Biochemist: A serine flanked by an aspartate and a leucine marks this site on a bacterial carrier domain-containing protein. Facing it is an 89-residue minibinder.

The target is: MTEFTIDDLRRIMRGSAGAEDGERLDGDALDADFADLGYDSLAVLEIHSQIENTFDLTLPDDALSRMRTPRETVSVVNACIGNTGEGE

The starting binder is: SLMMAARAAVVEVMEYLIEVLEKVEDPEKKRKLKQLIKKLRTAFAKKLREGKGLRKLKKYAEGLLEKLKGKSVDEVIEIVEEAIAYLQQ

Structure prediction before any mutation:
Amino acid sequence: MTEFTIDDLRRIMRGSAGAEDGERLDGDALDADFADLGYDSLAVLEIHSQIENTFDLTLPDDALSRMRTPRETVSVVNACIGNTGEGE
Amino acid sequence: SLMMAARAAVVEVMEYLIEVLEKVEDPEKKRKLKQLIKKLRTAFAKKLREGKGLRKLKKYAEGLLEKLKGKSVDEVIEIVEEAIAYLQQ
């Protein structure tokens, strides 16, 4: 059973957009918009692409509006993983 | 800065295209446009990283956004294909 974790997201975010030391996602940062963490839509789109490639899944077309925070991202990705087992 | 302004113009194009993509109902056109959006994002990101001609890039992105507004899905696909070709030359 595959689960997408906040650590998975941290690894992907560290590999994107020049964050060489990585982004620390803990506490209140999990509920901050990516924009407030310094990630614009270009950076977020790259994160979504890396999630799709790493976990071999397809995110919803409205991912930008549904996955605005790290917590929302973890939640939506896990919902996508769970739905792949419903006989699609 | 000029870099920040050029990047902001590119972001507006990409956000608009995502809004268009969300409304596409034909599965084949949606798949095609999604692929093109990824290619366009990569082409713009490369130009931004190169840092050359940023004033021209900003003006191009601003014009591209205006060209895309109000167009059908088929027209959007054609316009994005042209933009990718322009950015890759």

What lies behind the comparisons between variants?

Structural biologist: Both the structures and the effects of mutations at the interface are computed, not measured. Each variant is compared with the template, the best design so far.

Biochemist: What does K34Y do in the binder's second helix?

Structural biologist: It is predicted to improve binding and becomes the template. The lysine forms salt bridges with target E52 and D61 and a hydrogen bond to the L59 backbone. Tyrosine instead lies against target D61 and L64, while binder I18 loses contact with target L45. Covering nonpolar surface may be worth more here than pairing charges.

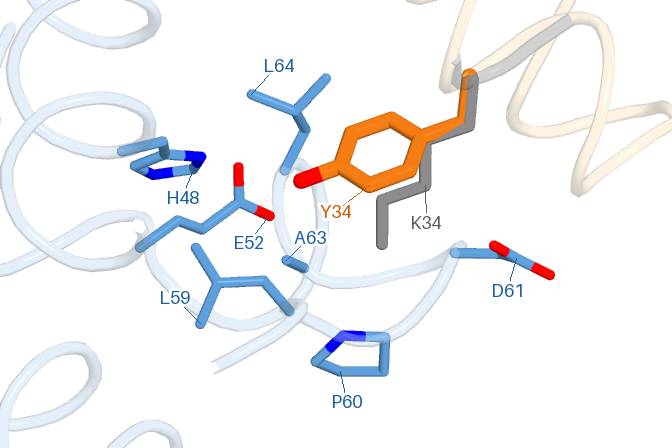
K34Y near target E52, D61 and L64, with the old binder laid onto the new pose, the old side chain gray, the new one orange and target residues blue. Dashes in these pictures mark polar contacts in a single prediction; the text goes by what most predictions agree on, which may be fewer bonds.

Biochemist: And R31K+R41F, in the same helix?

Structural biologist: That pair is predicted to be damaging. Binder R31 only grazes target D61, and lysine finds no lasting contact. Binder R41 rests against target L42, L45 and E46, whereas phenylalanine keeps just the leucines. Losing a positive charge beside E46 could matter, but the two mutations are not separated.

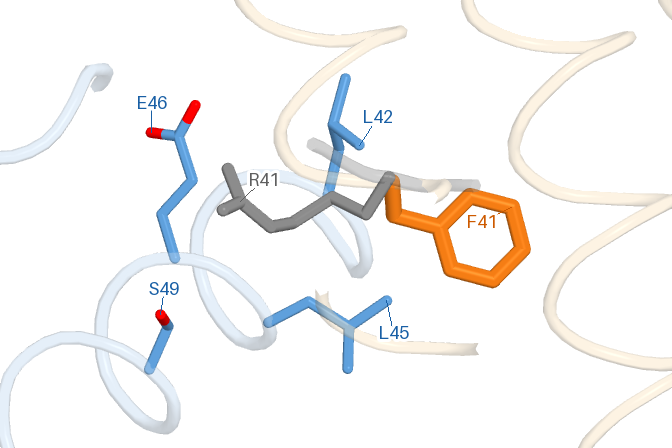
R41F with target L42, L45, E46 and S49.

Biochemist: How does E22D fare in the first helix?

Structural biologist: It is predicted to be tolerated, with essentially no change, so the template keeps E22. Glutamate touches target S65, which the shorter aspartate hardly reaches. That contact seems to contribute little.

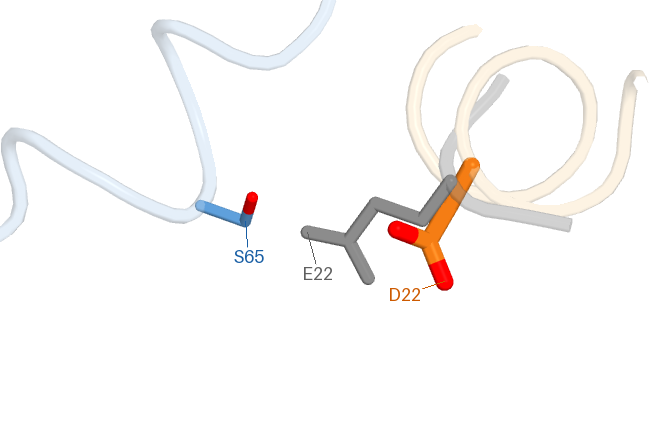
E22D beside target S65.

Biochemist: What about R7Y, near the start of that helix?

Structural biologist: Binding is predicted to be impaired. Binder R7 forms a salt bridge with target D40 and leans on L42. Tyrosine cannot supply the charge, a plausible cause, though the variant has no reliable placement from which to read new contacts.

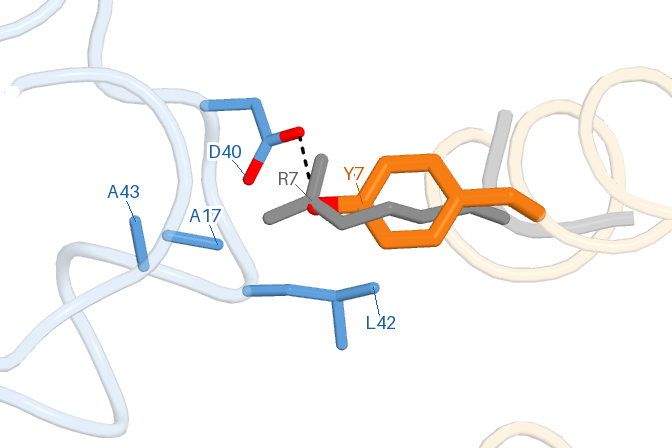
R7Y with target D40, L42 and A43.

Biochemist: Suppose the mutations are R7Q+K38L.

Structural biologist: Together they are predicted to be severely damaging. They remove two salt bridges, binder R7 to target D40 and binder K38 to target E52. Two fewer positive charges may be costly against this acidic surface, but the modelled complex is uncertain, and neither mutation can be blamed alone.

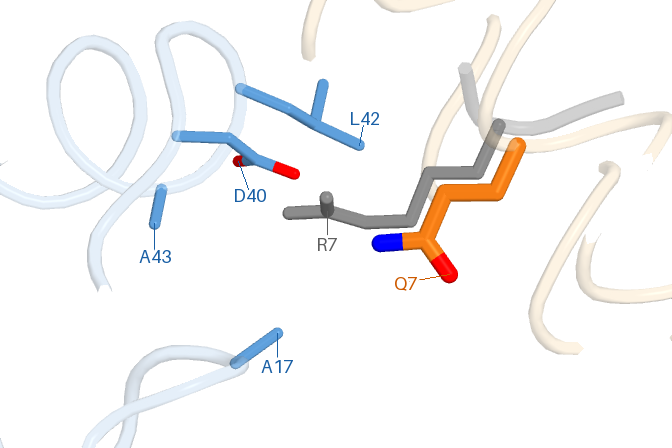
R7Q near target D40, L42 and A43.

Biochemist: What happens with I18L+K38R?

Structural biologist: The prediction is impaired binding. In the template, I18 on the first helix meets target L64, and K38 on the second pairs with target E52. Both mutations preserve chemical character, so shape may be the issue, but the new contacts are too uncertain to explain the result.

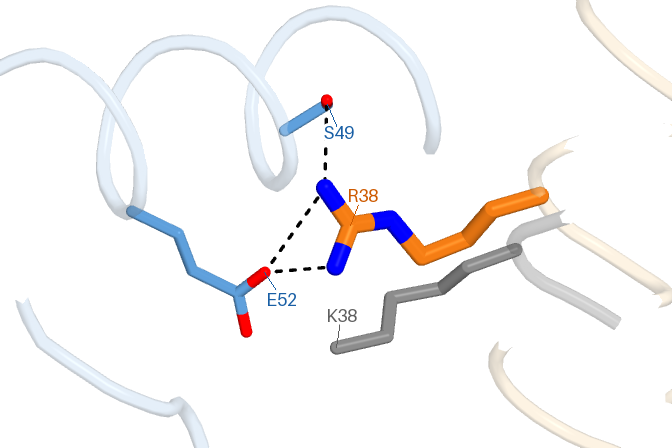
K38R with target S49 and E52.

Biochemist: And L21P in the first helix?

Structural biologist: It is predicted to be damaging. Binder L21 only brushes target D61 and L64, and the variant's position on the target is unclear. Proline lacks the amide hydrogen needed for helical hydrogen bonding, so I suspect a disturbed helix more than a lost contact.

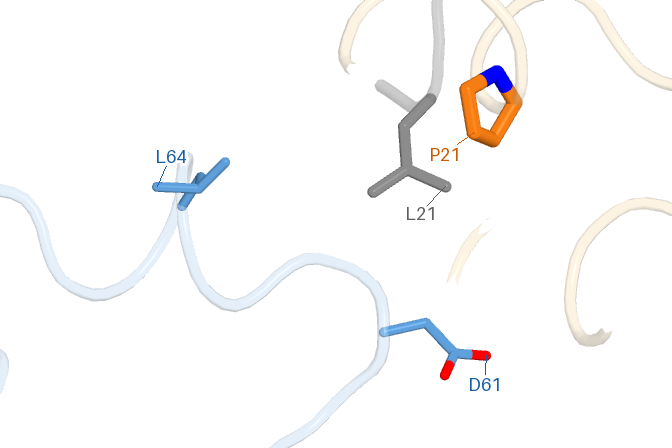
L21P near target D61 and L64.

Biochemist: What does R7H give?

Structural biologist: Histidine is predicted to impair binding. It still touches target L42, but the salt bridge to D40 disappears. Elsewhere, binder M14 gains contact with target L42, and binder Y34 trades its packing against target D61 for a hydrogen bond to H48. Histidine is short and mostly neutral, so, as with tyrosine and glutamine, arginine's charge and reach are probably missed.

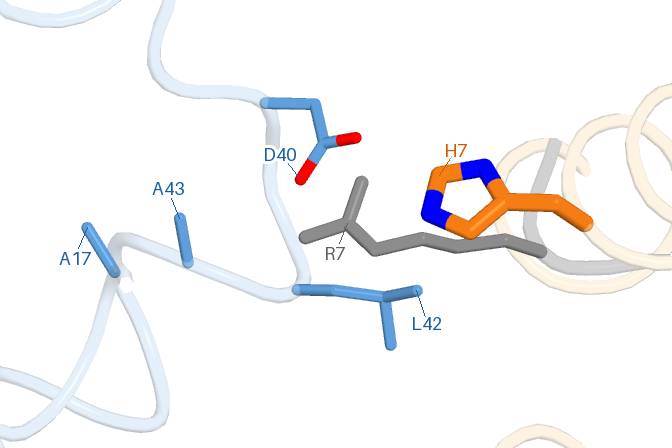
R7H alongside target D40, L42 and A43.

Biochemist: One helical turn along, how does V11M do?

Structural biologist: This mutation is predicted to be damaging. Binder V11 sits against target D40 and L42. The longer methionine may not fit there, although the model offers no dependable arrangement to confirm that.

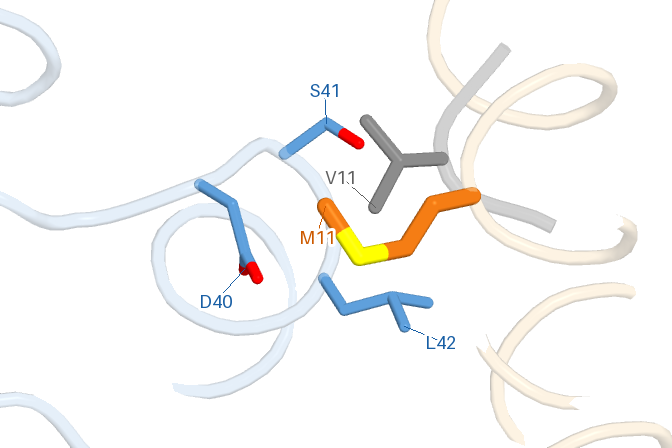
V11M with target D40, S41 and L42.

Biochemist: And M14N, another turn along?

Structural biologist: Impaired binding is predicted. Binder M14 makes only glancing contact with target L42 and L45, and where asparagine would sit is unresolved. A polar amide may be a poor neighbour for two leucines, since it could shed water without finding a hydrogen-bond partner.

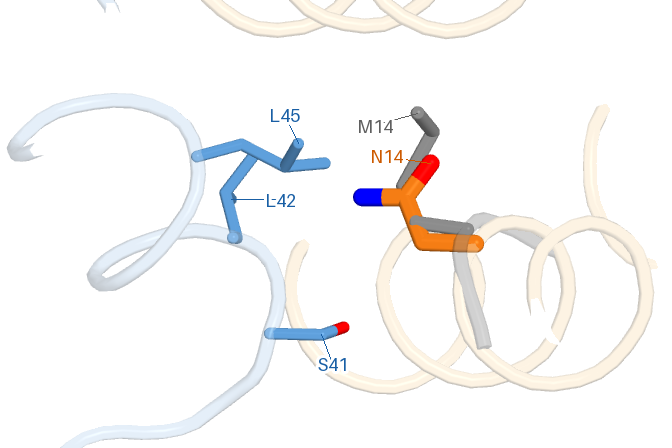
M14N near target S41, L42 and L45.

Biochemist: What is the effect of I18F?

Structural biologist: It is predicted to impair binding. Binder I18 nestles against target L64, while the phenylalanine variant cannot be placed with confidence. Leucine here also belongs to a losing variant, so hydrophobicity alone seems insufficient, and isoleucine's shape may matter.

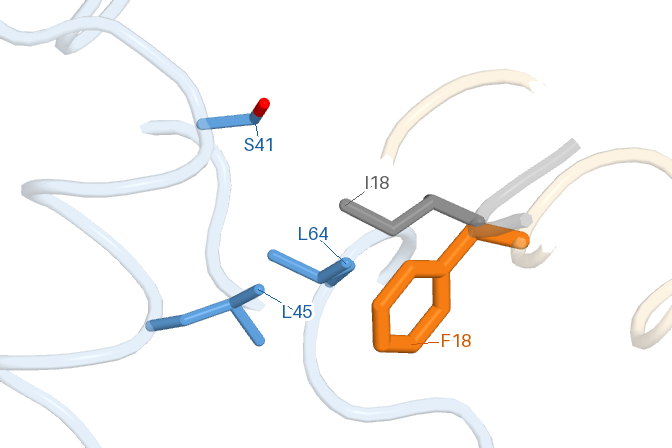
I18F with target S41, L45 and L64.

Biochemist: Back on the second helix, what about R41Y?

Structural biologist: Tyrosine is predicted to be damaging there. It touches target L42, L45 and E46, just as arginine does, while binder K30 loses contact with target D61. The local contacts don't explain the outcome. Taken with the phenylalanine variant, it suggests that a rigid ring fits awkwardly.

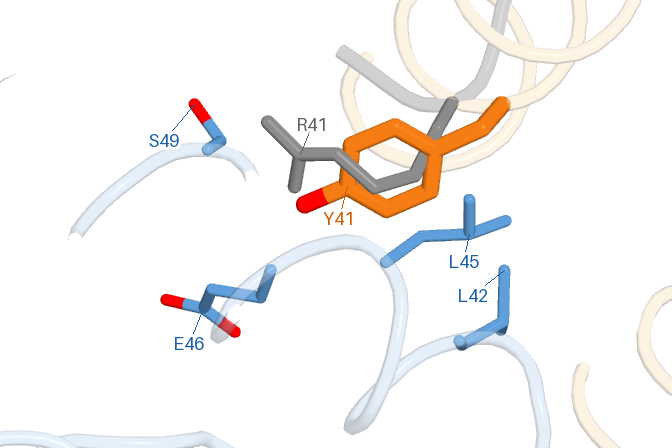
R41Y beside target L42, L45, E46 and S49.

Biochemist: How does R7Y+V11Y compare with the template?

Structural biologist: It is predicted to impair binding greatly. Binder R7 and V11 both contact target D40 and L42, so the pair removes a salt bridge and adds bulk over one small patch. The drop is larger than for R7Y alone, suggesting that V11Y adds harm, perhaps by crowding, though the new geometry is uncertain.

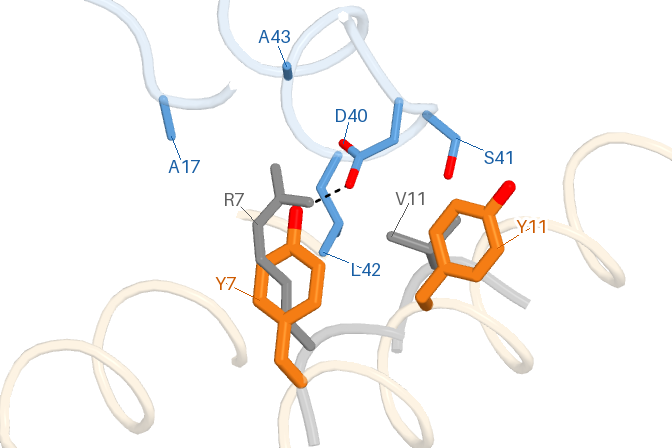
R7Y+V11Y with target D40, S41 and L42.

Biochemist: And E15D+K38L, one mutation in each helix?

Structural biologist: That combination is predicted to be advantageous, and both mutations join K34Y in the template. Binder D15 keeps the hydrogen bond that glutamate makes to target S41, the serine you mentioned, with less packing. Position 38 gives up its salt bridge to target E52, and the leucine settles against target L45. Binder Y34 gains a hydrogen bond to target H48 and contact with L59, and binder Q35 now hydrogen-bonds to target E52.

Nonpolar packing, with a replacement partner for E52, may explain the gain, but neither mutation is isolated. K38L also appears in the damaging pair with R7Q, so it does not guarantee improvement.

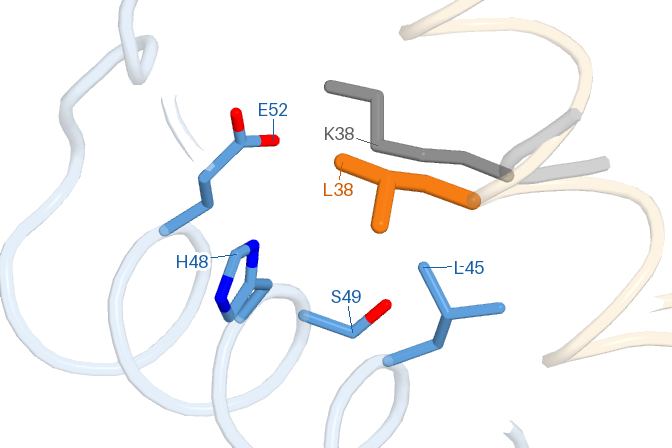
K38L with target L45, H48, S49 and E52.

Biochemist: On that template, what does D15S+Y34F do?

Structural biologist: It is predicted to be strongly damaging. Binder S15 preserves the hydrogen bond to target S41. Binder F34 stays against target D61 and L64, but loses the hydrogen bond to H48 and the contacts with L59 and A63. That points toward the tyrosine hydroxyl, although removing the charge at binder position 15 could contribute too.

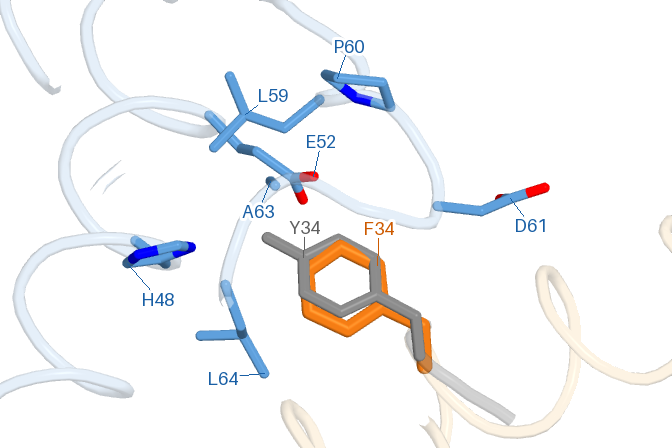
Y34F near target H48, L59, D61, A63 and L64.

Biochemist: What about R41A?

Structural biologist: It is predicted to improve binding greatly and is carried into the template. Arginine touches target L42, L45 and E46, and alanine keeps only L45. Around it, however, binder L38 gains contact with target H48, binder T42 hydrogen-bonds to target S49, and binder A45 meets target E46, although binder V11 loses target L42. I infer that a small side chain lets the second helix settle closer, which also fits the poorer results with phenylalanine and tyrosine.

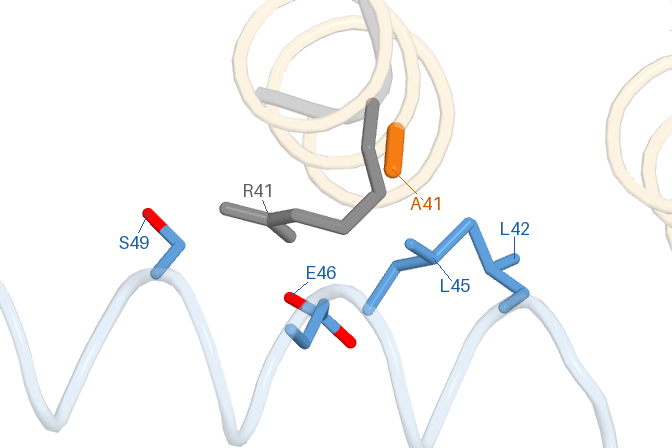
R41A with target L42, L45, E46 and S49.

Biochemist: Which design ranks highest overall?

Structural biologist: The one carrying E15D+K34Y+K38L+R41A. It is predicted to bind far better than the starting design, and its interface is modelled with confidence.

Its sequence is: SLMMAARAAVVEVMDYLIEVLEKVEDPEKKRKLYQLILKLATAFAKKLREGKGLRKLKKYAEGLLEKLKGKSVDEVIEIVEEAIAYLQQ

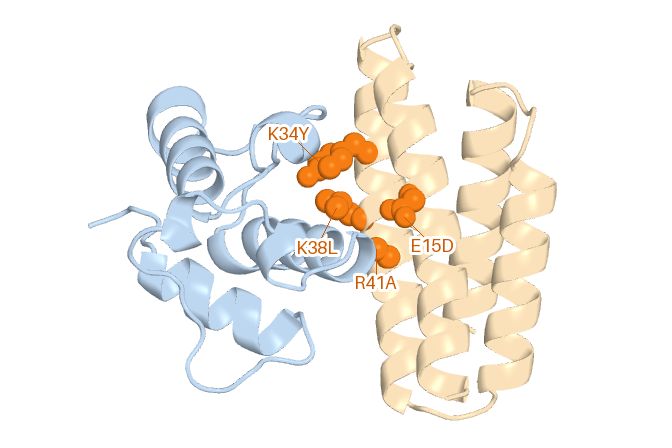
The whole final complex, with the target pale blue, the binder pale orange and the side chains that differ from the start as orange spheres.

Biochemist: So what does this target want from a binder?

Structural biologist: The predictions favor two helices that cover target L42, L45 and L64, with polar partners around them. On the binder's first helix, that means arginine at 7 for target D40, compact valine at 11, nonpolar M14 and I18, and a side chain at 15 that hydrogen-bonds to target S41.

On the second helix, they favor tyrosine at 34, both to pack and to reach target H48, and a residue as small as alanine at 41. Leucine at 38 is favored in combination with D15. Binder V10 and I37 add nonpolar packing, Q35 and T42 add hydrogen bonds, and R49 forms a salt bridge with target E46, though no variant tests those positions.

The predictions argue against removing the binder's charge at 7, enlarging 11 or 18, making 14 polar, putting proline at 21 or placing an aromatic ring at 41. Acidic as the target is, the favored design has uncharged residues at 34, 38 and 41, where close fit appears to matter more than positive charge.